# Fitting an antibody to a helix and loop on Fumarase D

How does an antibody hold a surface where charged groups, exposed backbone and greasy side chains lie side by side? Polar atoms need new partners when they lose their water, while nonpolar ones need a close fit. This site on Fumarase D poses both problems to our binder, an antibody Fv.

Target sequence: MGNRTKEDELYREMCRVVGKVVLEMRDLGQEPKHIVIAGVLRTALANKRIQRSELEKQAMETVINALVK

Starting Fv: VH: EVQLQQSGAELVRPGASVKLSCTASGFTFTKYFMHWVKQRPEQGLEWIGRIRPSDGSTRYAPKFQDKATITADTSSNTAYLQLSSLTSEDTAVYYCTRMGPGKDSDSYYWGQGTTLTVSS VL: DIQMTQTTSSLSASLGDRVTISCRASQDIANILNWYQQKPDGTVKLLIYYASSLQSGVPSRFSGSGSGTDYSLTISNLEQEDIATYFCQQFFKYPFTFGGGTKVEIK

On the target, R26, D27 and L28 end one helix, G29, Q30 and E31 lie in a loop, and V36, G39, V40 and T43 line the next helix. Binder residues are labelled heavy or light, and numbering runs sequentially along each chain, without an antibody scheme.

All structures and binding changes here are computed predictions, not experimental observations. Each variant is made from the reference, the best design so far, and compared with it.

## 1. Light A30→G

Q: Is light A30→G a gain, a loss or neutral for binding?

A: A predicted loss. Light A30, in CDR-L1, rests against target G39, where the lack of a side chain leaves the helix open to close approach. The mutation removes the methyl group that probably fills this space, and the variant's pose is uncertain. The starting design remains the reference.

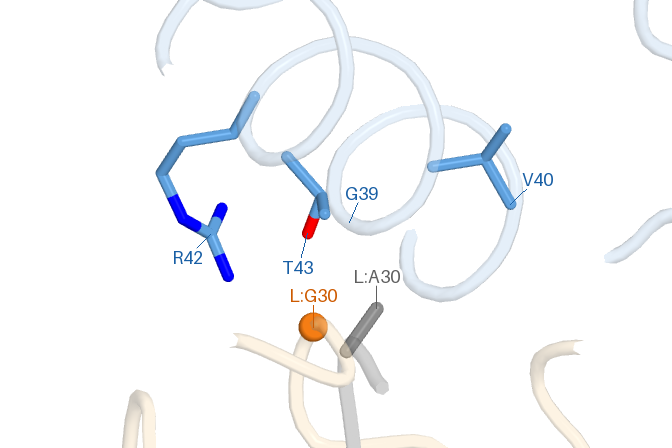
Light A30→G near target G39, V40, R42 and T43, with the old side chain in gray, the new in orange and target residues in blue. In every panel, a dashed line is a polar contact in that particular model; the text goes by what most predictions agree on, which may be fewer bonds.

## 2. Heavy F33→L

Q: If built, would heavy F33→L beat the reference at binding?

A: Most likely yes, by prediction. In CDR-H1, the phenylalanine lies against target G29, whereas leucine only grazes D27, L28 and G29. Elsewhere, heavy R52 gains contact with target R26 and heavy P101 with target E31, though light A30 loses target G39. The smaller side chain may let neighboring loops settle closer. This becomes the reference.

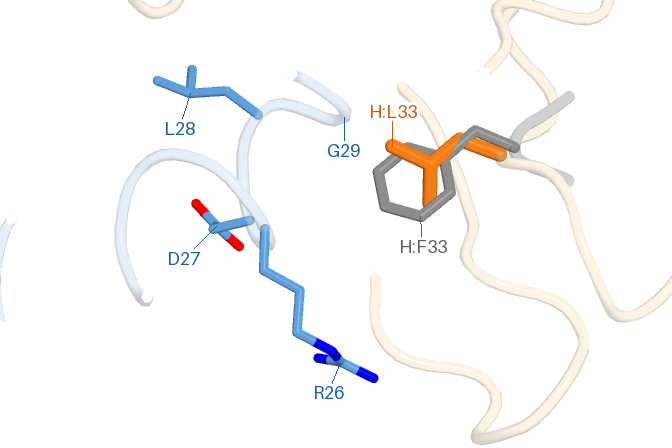
Heavy F33→L beside target R26, D27, L28 and G29.

## 3. Heavy K103→Y

Q: Will the target be bound less tightly after heavy K103→Y?

A: Yes, far less tightly in the prediction. Heavy K103, in CDR-H3, hydrogen bonds to target E31 through its backbone. Tyrosine has the same backbone atoms, but its bulk or the lost positive charge near E31 could unsettle the loop. With no reliable pose, the cause stays open. Lysine is kept.

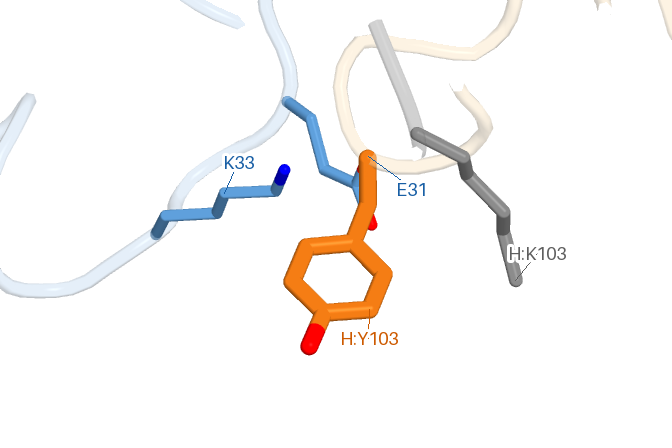
Heavy K103→Y laid onto the earlier design's pose, with target E31 and K33.

## 4. Light Y94→A

Q: Is light Y94→A deleterious to binding?

A: Yes, it is predicted to be severely so. Light Y94, in CDR-L3, hydrogen bonds to the backbone of target D27 and lies against D27 and L28. Alanine has neither the hydroxyl nor the ring, and the variant cannot be placed with confidence. Either loss could be responsible. Tyrosine stays.

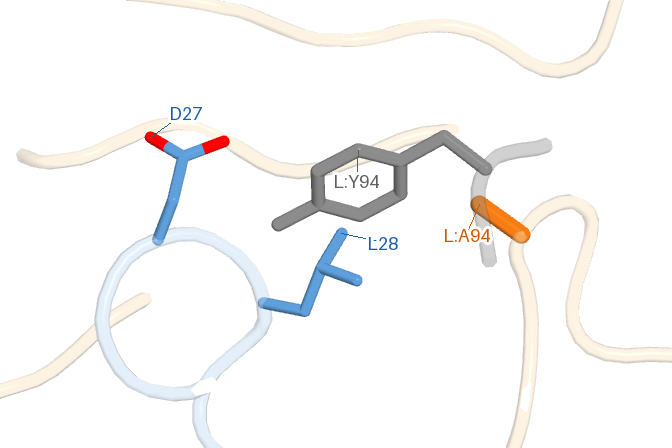
Light Y94→A beside target D27 and L28.

## 5. Light Y50→L

Q: Would light Y50→L strengthen the binder's grip?

A: No, the modelled grip is much weaker. In the reference, this CDR-L2 tyrosine spans loop and helix, hydrogen bonding to the backbone of target E31 while leaning on V36. Leucine is shorter and its side chain cannot hydrogen bond, which plausibly explains the drop, although its pose is unresolved. The reference stands.

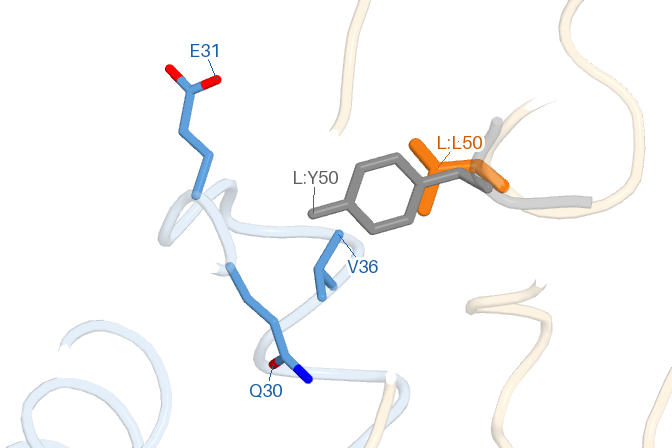
Light Y50→L laid onto the earlier design's pose, with target Q30, E31 and V36.

## 6. Heavy D104→G/light K93→S

Q: Does heavy D104→G/light K93→S leave binding unchanged?

A: No, predicted binding goes up. Heavy D104, in CDR-H3, has no consistent target contact, while glycine there makes a backbone hydrogen bond to target E31. Added flexibility, or one less negative charge near a glutamate, could help. Light position 93, in CDR-L3, only brushes target L28 before and after.

Light A30 also regains target G39 and light F92 meets target T43, while heavy P101 loses target E31. This variant alone cannot divide the credit between the mutations, and both are carried forward.

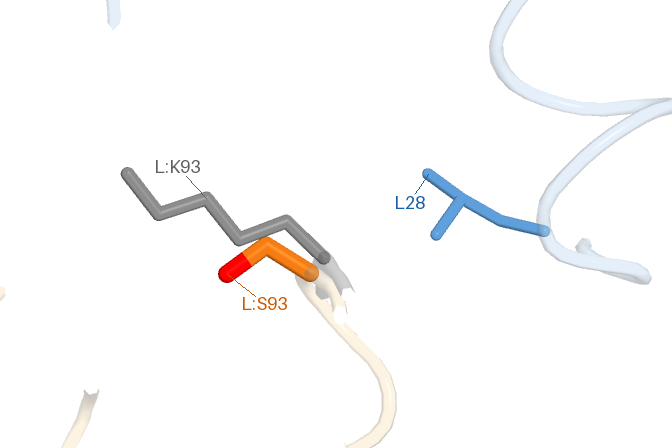
Light K93→S beside target L28.

## 7. Heavy L33→F

Q: Does heavy L33→F count as a gain, a loss or neutral?

A: A large computed loss. Restoring phenylalanine trades leucine's faint contacts along target R26 to G29 for firmer contact with G29 alone. Heavy R52 loses target R26, light I32 loses target Q30, and light Y50 loses its hydrogen bond to target E31. The ring seems to gain its local fit at the expense of both chains. Leucine stays.

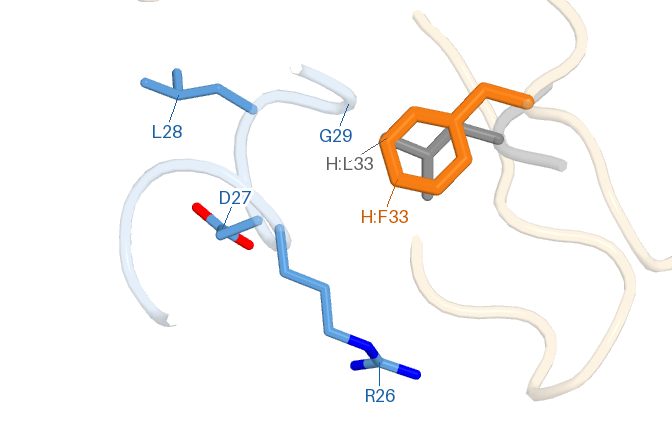
Heavy L33→F beside target R26, D27, L28 and G29.

## 8. Heavy R50→I/R59→S

Q: Would a heavy R50→I/R59→S variant outdo the reference?

A: Probably not; it is expected to fall far short. Both CDR-H2 arginines form salt bridges with target D27, and heavy R50 also hydrogen bonds to its backbone. Neither replacement can balance the carboxylate's charge, and no dependable pose emerges. Charge pairing looks important, though each arginine's share is unknown. Both are retained.

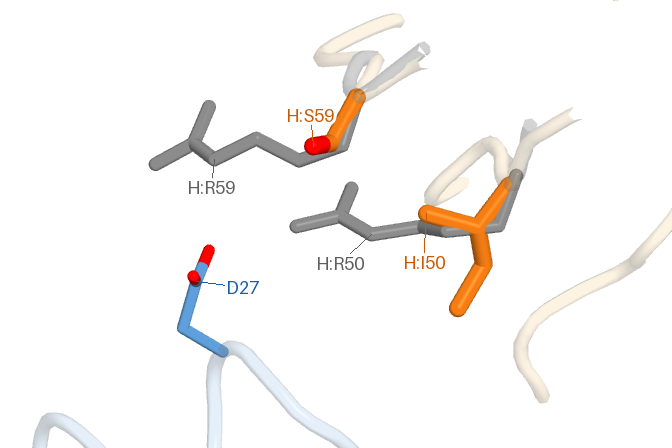
Heavy R50→I/R59→S laid onto the earlier design's pose, with target D27.

## 9. Light S53→N

Q: Is the target held less tightly after light S53→N?

A: No, more tightly, according to the prediction. Neither serine nor the larger asparagine makes lasting contact with the target from this CDR-L2 position, so the contacts do not explain the gain. Light N53 joins the reference.

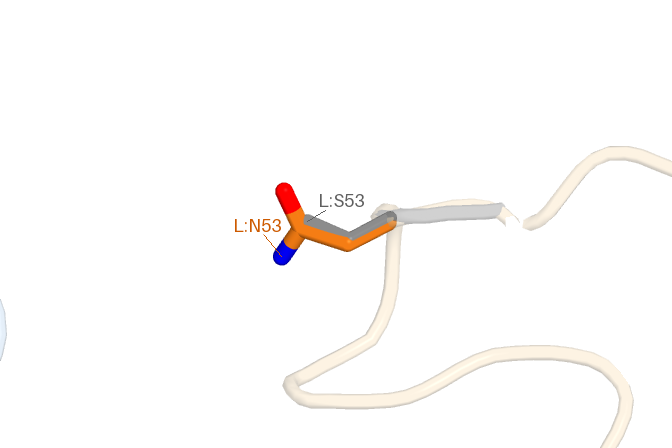
Light S53→N, with no target residue close enough to be drawn.

## 10. Light S93→K

Q: Does light S93→K harm binding?

A: Yes, it is predicted to be deleterious. Both residues just skim target L28, but with lysine, heavy P101 loses its contact with target G29. This reversal isolates one mutation from variant 6 and suggests that serine contributes on its own, perhaps because a small, neutral side chain is easier to accommodate. Serine is kept.

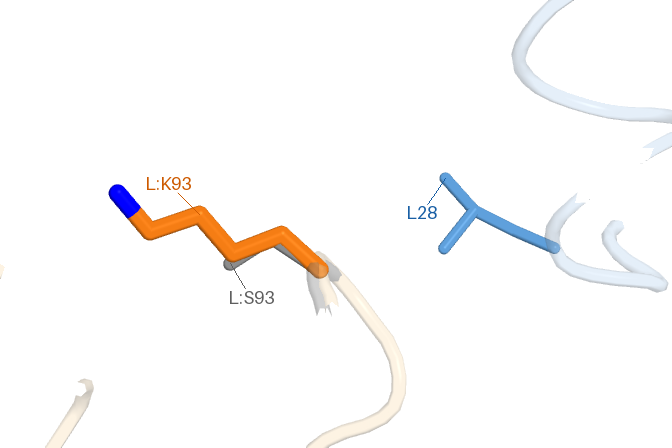
Light S93→K beside target L28.

## 11. Light Y94→F

Q: Would light Y94→F tighten the hold on the target?

A: No, the computed hold weakens sharply. Phenylalanine still lies against target D27 and L28, but without a hydroxyl it loses the hydrogen bond to the D27 backbone. Since the ring contacts survive, this points to the bond as a major part of what tyrosine provides. The reference is unchanged.

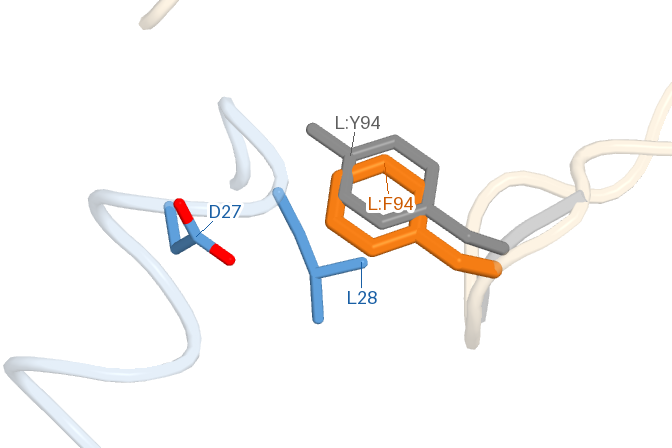
Light Y94→F beside target D27 and L28.

## 12. Heavy P101→L

Q: Does binding stay the same with heavy P101→L?

A: No, predicted binding falls steeply. This CDR-H3 proline sits against target G29. Leucine keeps that contact and even adds a hydrogen bond between its backbone and that of G29, so the contacts do not account for the loss. Proline's rigid ring may hold the loop in a useful shape, and it stays.

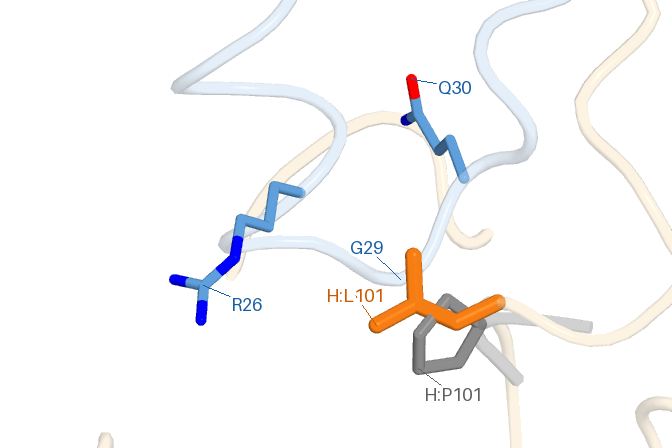
Heavy P101→L near target R26, G29 and Q30.

## 13. Light I32→S

Q: Gain, loss or neutral: which describes light I32→S?

A: A large predicted loss. Light I32, in CDR-L1, nestles against target Q30 and V36. Serine hardly reaches Q30 and loses V36, and a new contact between light F92 and target V40 does not compensate. This spot appears to need nonpolar bulk, so isoleucine remains.

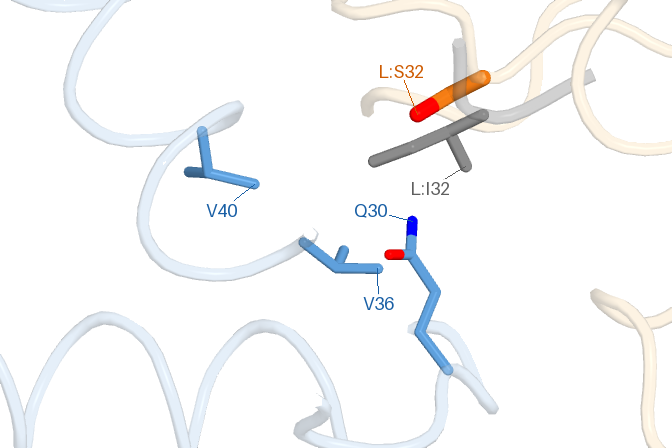
Light I32→S near target Q30, V36 and V40.

## 14. Light D28→A

Q: Assuming light D28→A were built, would it bind better than the reference?

A: Most likely yes, the prediction says. The CDR-L1 aspartate presses against target T43 and hydrogen bonds to it, while alanine makes only glancing contact. Lost contacts do not explain a gain, but stripping water from a carboxylate may cost more than this bond repays. Light A28 is carried forward.

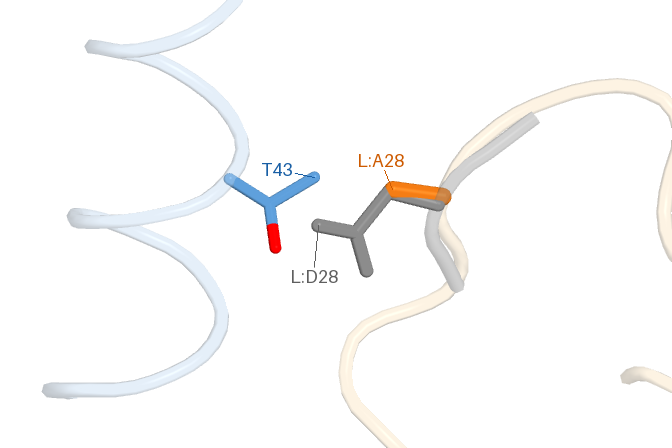
Light D28→A beside target T43.

## 15. Light Y94→M

Q: Will light Y94→M loosen binding?

A: Yes, modelled binding is much looser. Methionine keeps contact with target L28 but neither covers D27 nor bonds to its backbone, and heavy P101 loses target G29. Like alanine and phenylalanine, it lacks the hydroxyl that this position seems to need. Tyrosine is retained.

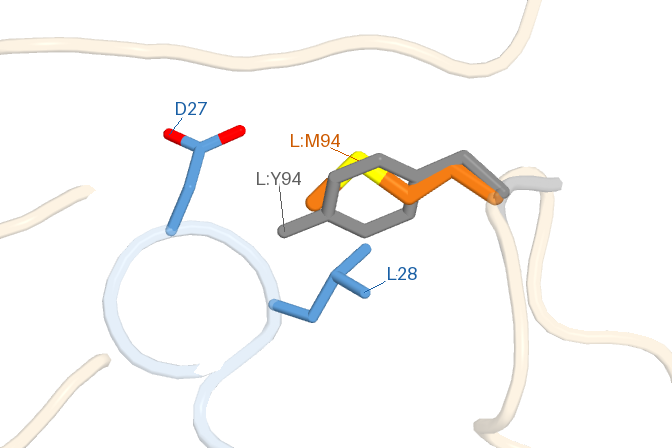
Light Y94→M beside target D27 and L28.

## 16. Heavy L33→W

Q: Is heavy L33→W detrimental to binding?

A: Yes, the computed effect is harmful. Tryptophan presses on target D27, L28 and G29, which leucine only grazes, and light A30 gains target V40. However, heavy R52 loses both its backbone-directed hydrogen bond and its packing at target R26, and heavy P101 loses target G29. As with phenylalanine, an aromatic ring here appears to disturb its neighbors. The reference stands.

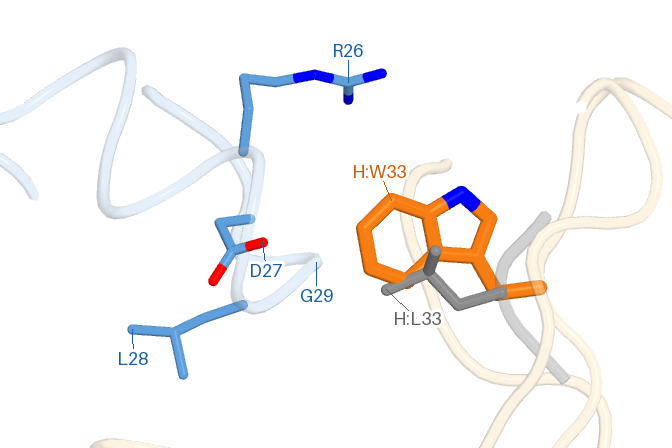
Heavy L33→W beside target R26, D27, L28 and G29.

## 17. Heavy L33→I

Q: Would heavy L33→I give a stronger grip?

A: No, the predicted grip is far weaker. Leucine skims target D27, L28 and G29, while the isoleucine variant has no trustworthy pose to compare. The two are isomers, so shape is the likely issue: isoleucine branches closer to the backbone and may fit CDR-H1 poorly. Leucine stays.

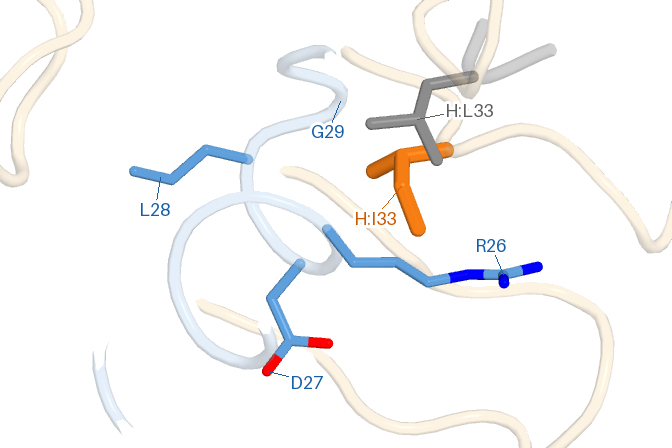
Heavy L33→I beside target R26, D27, L28 and G29.

## What this target wants

The best design is variant 14, which carries heavy F33→L/D104→G and light D28→A/S53→N/K93→S. It is predicted to bind far better than the start, with a confidently modelled interface.

Final Fv: VH: EVQLQQSGAELVRPGASVKLSCTASGFTFTKYLMHWVKQRPEQGLEWIGRIRPSDGSTRYAPKFQDKATITADTSSNTAYLQLSSLTSEDTAVYYCTRMGPGKGSDSYYWGQGTTLTVSS VL: DIQMTQTTSSLSASLGDRVTISCRASQAIANILNWYQQKPDGTVKLLIYYASNLQSGVPSRFSGSGSGTDYSLTISNLEQEDIATYFCQQFFSYPFTFGGGTKVEIK

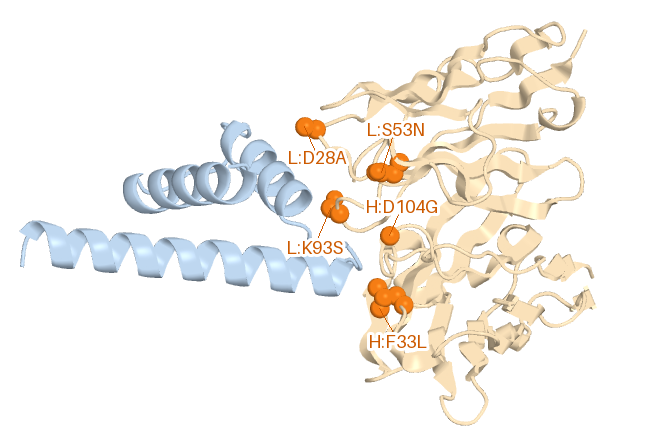
The final complex, with the target in pale blue, the binder in pale orange and side chains that differ from the start as orange spheres.

The predictions favor a binder that meets target D27 with positive charge, from heavy R50 and R59, and with the hydroxyl of light Y94. They favor tyrosine at light 50, spanning target E31 and V36, nonpolar bulk at light I32, and alanine over glycine at light 30, opposite target G39. Backbone hydrogen bonds complete the modelled interface, linking heavy R52 to target R26, light F91 and F92 to target Q30, and heavy G104 to target E31.

Around that core, they prefer leucine at heavy 33, proline at heavy 101, lysine at heavy 103 and small, uncharged residues at light 28 and 93. Asparagine at light 53 helps for no visible reason, and glycine at heavy 104 is supported only as part of a pair.

They argue against removing the arginine pair, replacing either contacting tyrosine, shrinking light I32, or putting phenylalanine, tryptophan or isoleucine at heavy 33. An extra contact is not reason enough for a mutation here, especially when neighboring residues lose theirs.